Designing a minibinder against Trypanosoma acylphosphatase

The starting design is a helical minibinder of 65 residues, modelled with its first two helices against acylphosphatase from Trypanosoma.

Target sequence: MSQQGSEETRTSSSALQKKSNMIVRCHAFVRGRVQGVFYRKYAHKTAEELGLRGWVQNLPDGRVEWVAEGTRENIDSFVKWCHGGSPKARVEGVDVTTVAEGIKYSFERFEIRR

Starting sequence: QLSFEDVDDIVRASIEELLKERGIKPSIKERTEYNDKQEEITEKLANMSDEEEIRKETEKLLFGQ

Co-folded model of the target and the binder:
């Protein structure tokens, strides 16, 4: 019964779509060989492709720090990318410290901080 | 003709050679500053095609500023 399945799928799809449109802010740190390898440049490109807003910066202790805002789905994709990083990066870990849900955007774009 | 990656490799190697020649062993914080500078230098010199010019310009940008 394709009509009944379509209606049930449509109802479930609407609920998932509403949840997936919620904006999340994620704050994280990246450990490894992640500075001097253009990690931030590739992170910036990836974040823009995913429609994320926020920033990324090098820390004096050798880590990379970022904040990103977007849908849960796109944030999850970005975190997954962060584990691989730029071509010459050697990522040892991505430490997500906070996740805030149901927020309004705080940034207009995704920027590299110096 | 040199690719962006070729230029980056030359700049990275040049910075390490320069630090060694001058006896500089950077702290963790200083290493971060050199890492930032390396990326900036690579981008500034990305269109150059002569390795020796890249090395000379790298030294100038690293220590002449």
């Amino acid at each position: 019964m394709s009509q009944q399945g379509s209606e049930e799928t449509r109802t479930s799809s609407s609920a998932l779509q509403k949840k997936s449109n919620m904006i999340v802010r994620c704050h994280a740190f990246v450990r490894g060989r992640v500075q001097g390898v253009f990690y931030r440049k590739y992170a910036h490109k990836t974040a823009e492709e995913l429609g994320l807003r926020g920033w990324v910066q090098n820390l004096p202790d050798g880590r990379v720090e970022w904040v990103a805002e977007g849908t849960r789905e796109n944030i999850d994709s970005f975190v997954k990318w962060c584990h691989g990083g730029s071509p010459k990066a050697r990522v040892e870990g991505v430490d997500v410290t906070t996740v805030a849900e149901g927020i309004k955007y705080s940034f207009e774009r995704f920027e590299i901080r110096r | 003709q040199l690719s962006f990656e070729d230029v980056d490799d030359i700049v990275r190697a040049s910075i390490e050679e320069l630090l060694k020649e001058r006896g500089i062993k950077p702290s963790i914080k200083e290493r971060t500053e050199y890492n930032d500078k390396q990326e900036e230098i690579t981008e500034k010199l990305a269109n150059m095609s002569d390795e020796e010019e890249i090395r000379k310009e790298t030294e100038k940008l690293l220590f002449g500023q």

Binder helix 1 meets target F38, G36 and K88. Helix 2 runs along the target's Q35–F38 loop and reaches its R40, K41 and N58–D61 stretch. All structures and binding changes here are computed, and none has been checked by measurement. Each design is made from, and compared with, the best one so far, called the template.

1. The first substitution is F to L at position 4, in helix 1, where the ring rests on target F38. Is predicted binding enhanced? No, it is diminished. L4 makes no stable contact with the target, so losing the ring contact probably accounts for the drop. The template is unchanged.

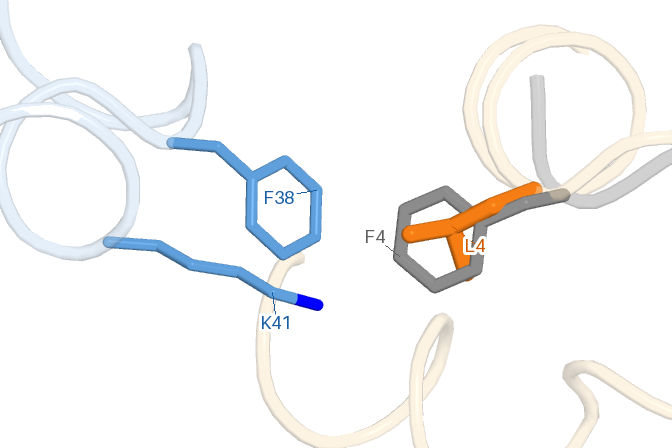
F to L at position 4 near target F38 and K41, with the old side chain gray, the new one orange and target residues blue. Throughout, dashed lines are the polar contacts of just the one model drawn; a bond that most other predictions lack is treated as absent in the text.

2. This design combines E to K at position 51, in helix 3, with G to N at position 64, in a loop. Neither original residue has a lasting target contact. Is it a worse binder than the template? No, it is predicted to bind better, and it becomes the template. K51 and N64 also stay clear of the target, so contacts do not explain the gain, and neither can be credited alone.

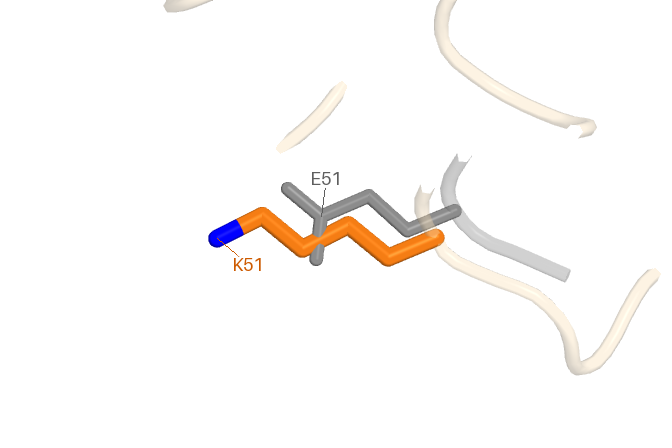
E to K at position 51, with no target residue close enough to draw.

3. D8 in helix 1 lies against target F38. Does D to N at position 8 weaken or strengthen binding? The prediction is that it strengthens it, and N8 is carried forward. It keeps the F38 contact and adds a hydrogen bond to the backbone of target G36, while binder R12 is no longer close to the like-charged target K88. A neutral amide can donate a hydrogen bond where a carboxylate cannot, and it probably sits more comfortably beside an aromatic ring.

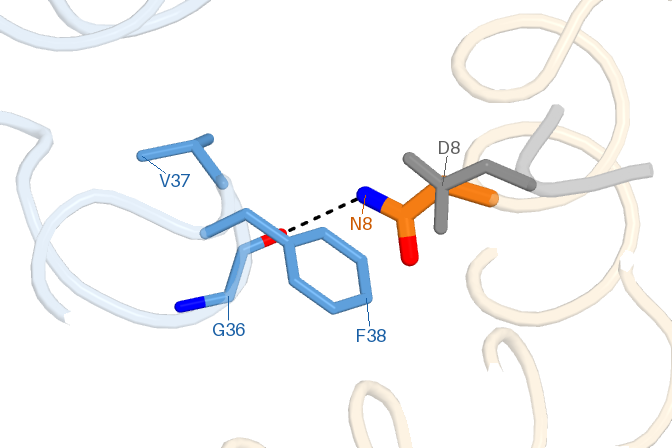
D to N at position 8 beside target G36, V37 and F38.

4. Here F to L at position 4 is paired with E to F at position 43, in helix 2. Both original residues touch target F38, and E43 forms a salt bridge with target K41. Is this design going to bind worse? Yes, it is predicted to, and the template stands. L4 touches target F38 and K41, while F43 touches only K41. The lost salt bridge is a plausible cause, though this design alone cannot separate the substitutions.

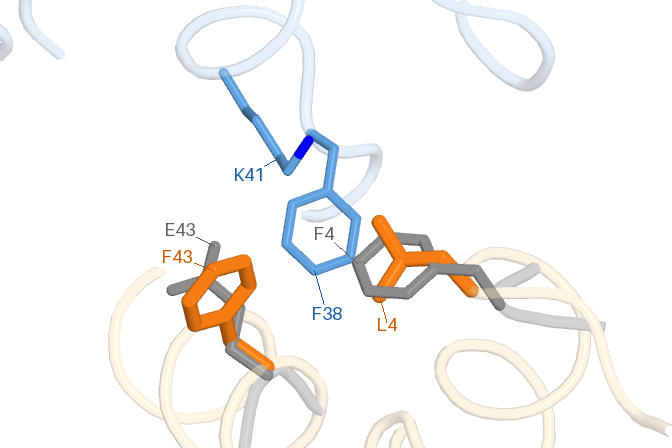
E to F at position 43 and F to L at position 4, with target F38 and K41.

5. R12 in helix 1 sits near target R33, which is also positive. Does R to I at position 12 enhance binding? No, predicted binding is greatly diminished, and R12 stays. I12 only grazes target R33 and G36. Binder Q38 gains a contact with target G36, but binder E5 leaves target K88, and binder N8 and N35 lose their hydrogen bonds to target G36 and Q35. These wider losses seem to outweigh any relief of repulsion.

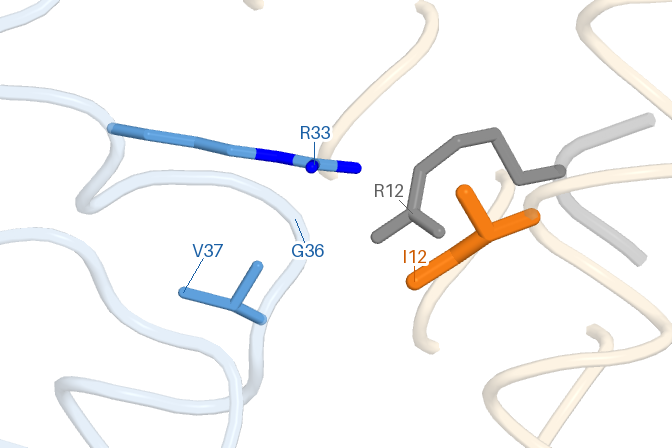
R to I at position 12 near target R33, G36 and V37.

6. E5 in helix 1 lies against target K88. Is the binder worse after E to P at position 5? Yes, it is computed to bind worse, so E5 is kept. P5 hardly reaches K88. Proline removes a long, negative side chain from beside a lysine and may also disturb the start of the helix.

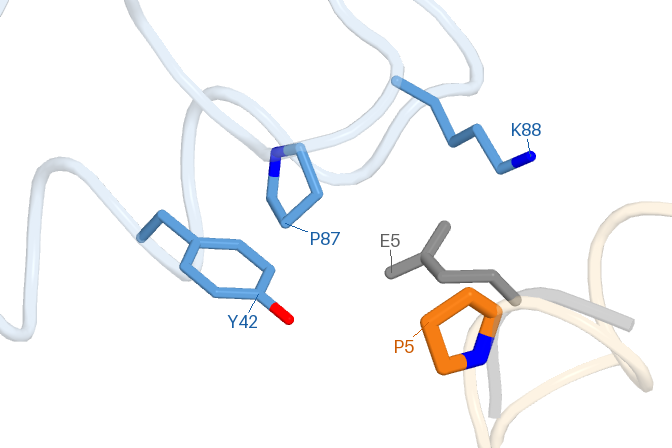
E to P at position 5 near target Y42, P87 and K88.

7. Does R to P at position 12, replacing the arginine near target R33, weaken or strengthen binding? It weakens predicted binding, and the template stays. P12 has no persistent target contact. As with isoleucine, binder E5 loses target K88 and binder N8 loses its bond to target G36, suggesting that position 12 influences how helix 1 is seated.

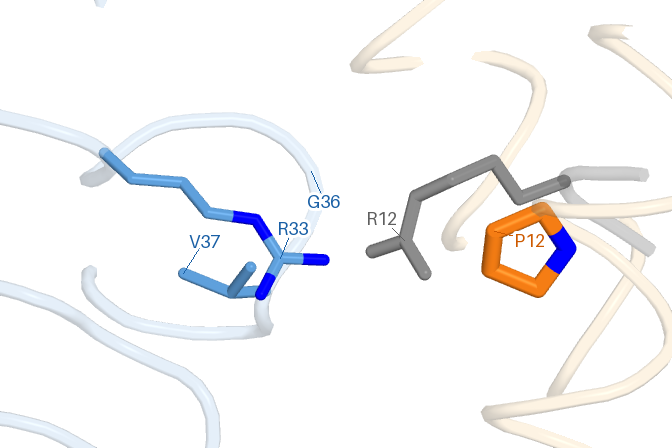
R to P at position 12 near target R33, G36 and V37.

8. I28 in helix 2 touches target D61. Is a design with I to Y at position 28 going to bind worse? No, it is predicted to bind about equally, and I28 remains. Y28 just brushes target P60 and D61, so this edge of the interface seems to make little use of a larger side chain.

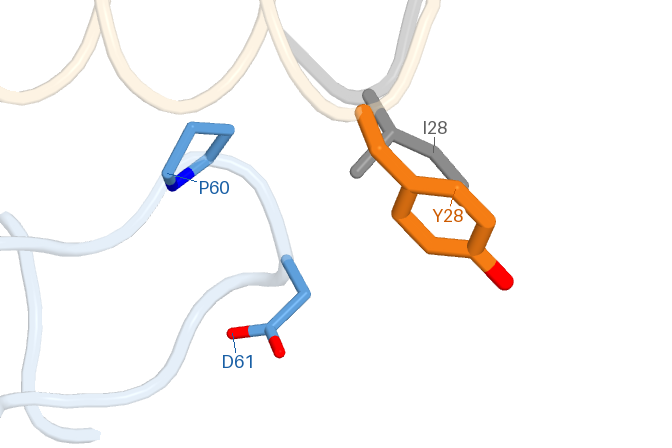
I to Y at position 28 beside target P60 and D61.

9. This design makes two substitutions, D to S at position 9 and Q to E at position 38. D9 forms a salt bridge with target K88, and binder Q38 hydrogen-bonds to the backbone of target G36. Is predicted binding enhanced? No, it falls sharply, and neither is adopted. The model cannot place the binder reliably, so the new contacts are unknown. Serine lacks the charge for a salt bridge and glutamate lacks the amide's hydrogen-bond donor; either or both could be responsible.

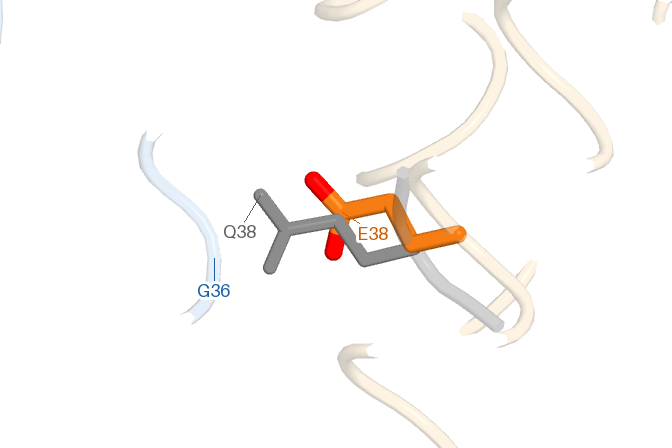
Q to E at position 38 near target G36.

10. T42 in helix 2 rests against target F38. Does T to M at position 42 make a worse binder? Yes, a far worse one by prediction, so T42 stays. No dependable binding arrangement emerges. The longer methionine may not fit where the compact threonine meets the ring.

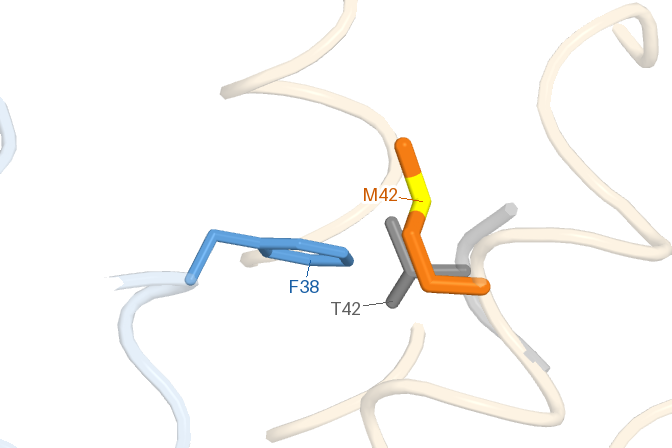
T to M at position 42 beside target F38.

11. R to Y at position 12 comes together with I to L at position 28, replacing the residues near target R33 and D61, respectively. Does the pair weaken or strengthen binding? Neither: predicted binding holds steady, and the template is retained. Y12 has no stable target contact, and L28 lightly touches target P60 and D61. The helix 1 contacts lost with isoleucine and proline survive, so arginine itself appears dispensable, at least alongside L28.

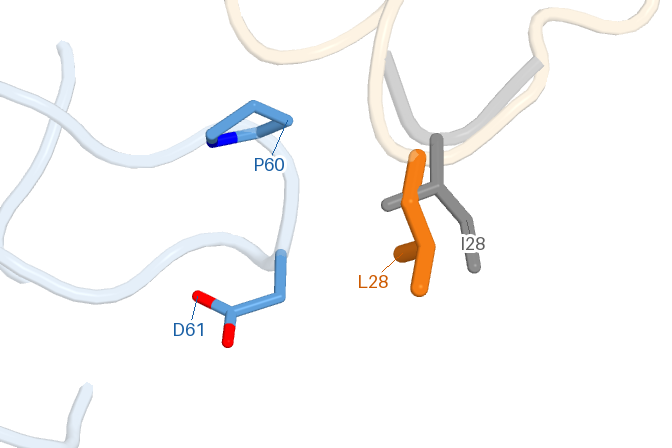
I to L at position 28 beside target P60 and D61.

12. This design has T to R at position 32 and E to W at position 39, both in helix 2. T32 nestles against target Q35 and P60, hydrogen-bonding to Q35 and the L59 and P60 backbone. E39 lies against target G36 and F38, hydrogen-bonds to the G36–F38 backbone and forms a salt bridge with target R40. Is it going to bind worse? Yes, it is expected to bind far worse, and it is set aside. Its position on the target is uncertain. Both substitutions put bulk into close-fitting polar sites, and their effects cannot be separated.

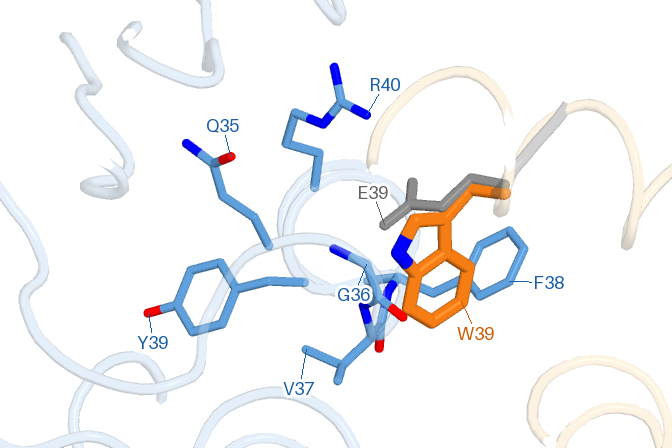
E to W at position 39, laid onto the template's pose, with target Q35 through R40.

13. D36 in helix 2 forms salt bridges with target R40 and R114 and a hydrogen bond with target N58. Is binding enhanced by D to Y at position 36? No, the prediction is essentially unaltered, and D36 stays. Y36 lies against the same residues and hydrogen-bonds to the backbone of N58 and R114, while binder T32 loses its close fit against target Q35. The new contacts may roughly repay the lost ones.

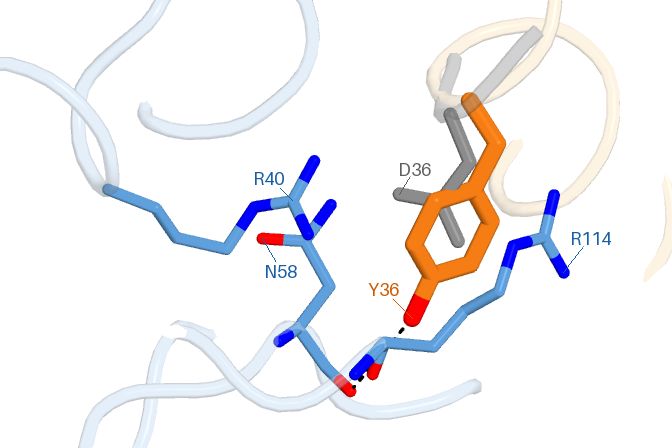
D to Y at position 36 among target R40, N58 and R114.

14. N35 in helix 2 hydrogen-bonds to target Q35 and touches both it and target G36. Is the binder worse after N to T at position 35? Yes, it is modelled as binding worse, so N35 is kept. T35 scarcely reaches either residue. Binder I28 also loses target D61, and binder T32 loses its fit against target Q35 and its bond to target L59. The shorter side chain seems to loosen this whole stretch of helix.

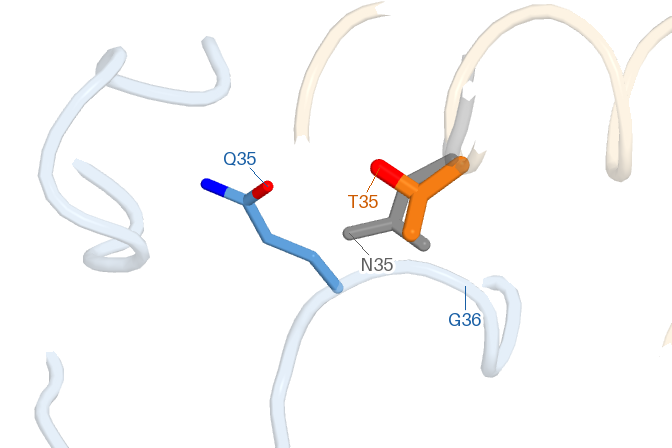
N to T at position 35 beside target Q35 and G36.

15. F4 still rests on target F38, in a template that now carries N8, K51 and N64. Does F to L at position 4, on its own, weaken or strengthen binding? It strengthens predicted binding, and this becomes the template. L4 touches target F38 and K41, and binder E5 gains a contact with target P87. Leucine made no stable contact in design 1, so the intervening substitutions, perhaps nearby N8, seem to change how it sits. The result also points to F43 as the liability in design 4.

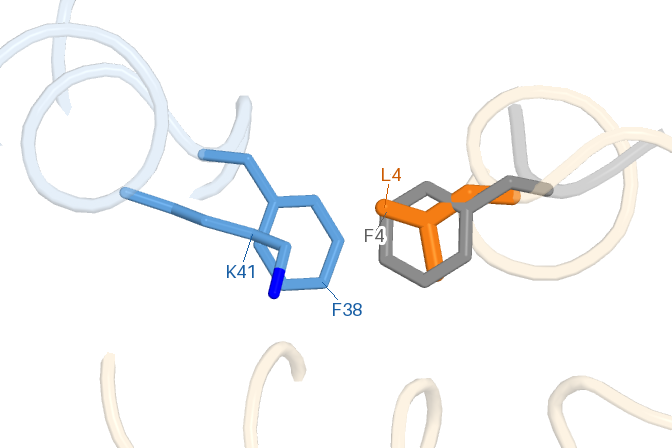
F to L at position 4 with target F38 and K41.

16. E39 holds the target's G36–F38 backbone and pairs with its R40. Does E to Y at position 39 enhance binding? No, predicted binding is greatly diminished, and E39 stays. The model finds no trustworthy placement for the binder. A bulky, neutral ring probably cannot replace a carboxylate that both accepts backbone hydrogen bonds and pairs with arginine, which also fits design 12.

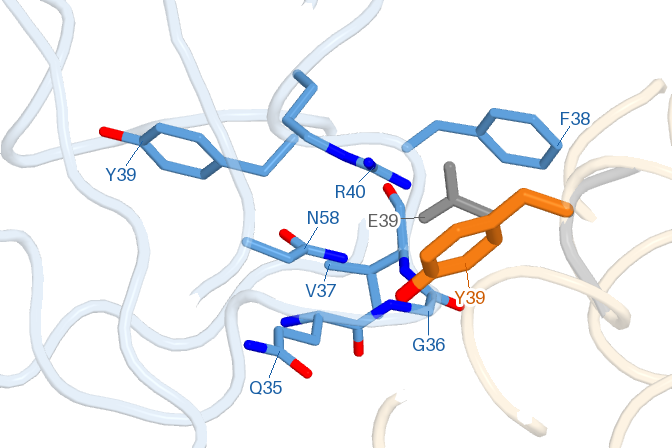
E to Y at position 39, laid onto the template's pose, with target Q35 through R40 and N58.

The best design overall is design 15, which carries F to L at position 4, D to N at position 8, E to K at position 51 and G to N at position 64. It is predicted to bind far better than the starting design, and its interface is modelled with confidence.

Final sequence: QLSLEDVNDIVRASIEELLKERGIKPSIKERTEYNDKQEEITEKLANMSDKEEIRKETEKLLFNQ

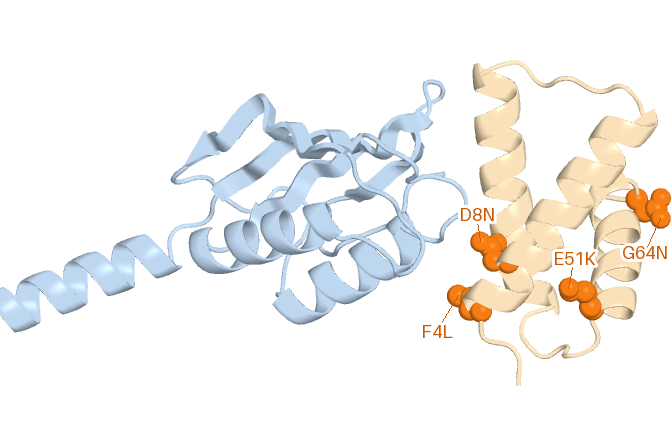
The final complex, with the target pale blue, the binder pale orange and side chains that differ from the start shown as orange spheres.

The predictions favor a binder that grips the target's Q35–F38 loop with compact polar side chains: E39 and N8 for its backbone, and N35 for target Q35. Binder T32 and Q38 join this network, though each was changed only as part of a pair. Around target F38, they favor a small T42 and, once N8, K51 and N64 are present, leucine at position 4. Acidic residues facing the target's lysines also look worth keeping: E43 for K41, and E5 and probably D9 for K88.

Binder positions 28 and 36 accept tyrosine without predicted gain, as does position 12 when paired with L28. The predictions argue against aromatic rings at positions 39 and 43, methionine at 42, threonine at 35, isoleucine at 12, and proline at 5 or 12.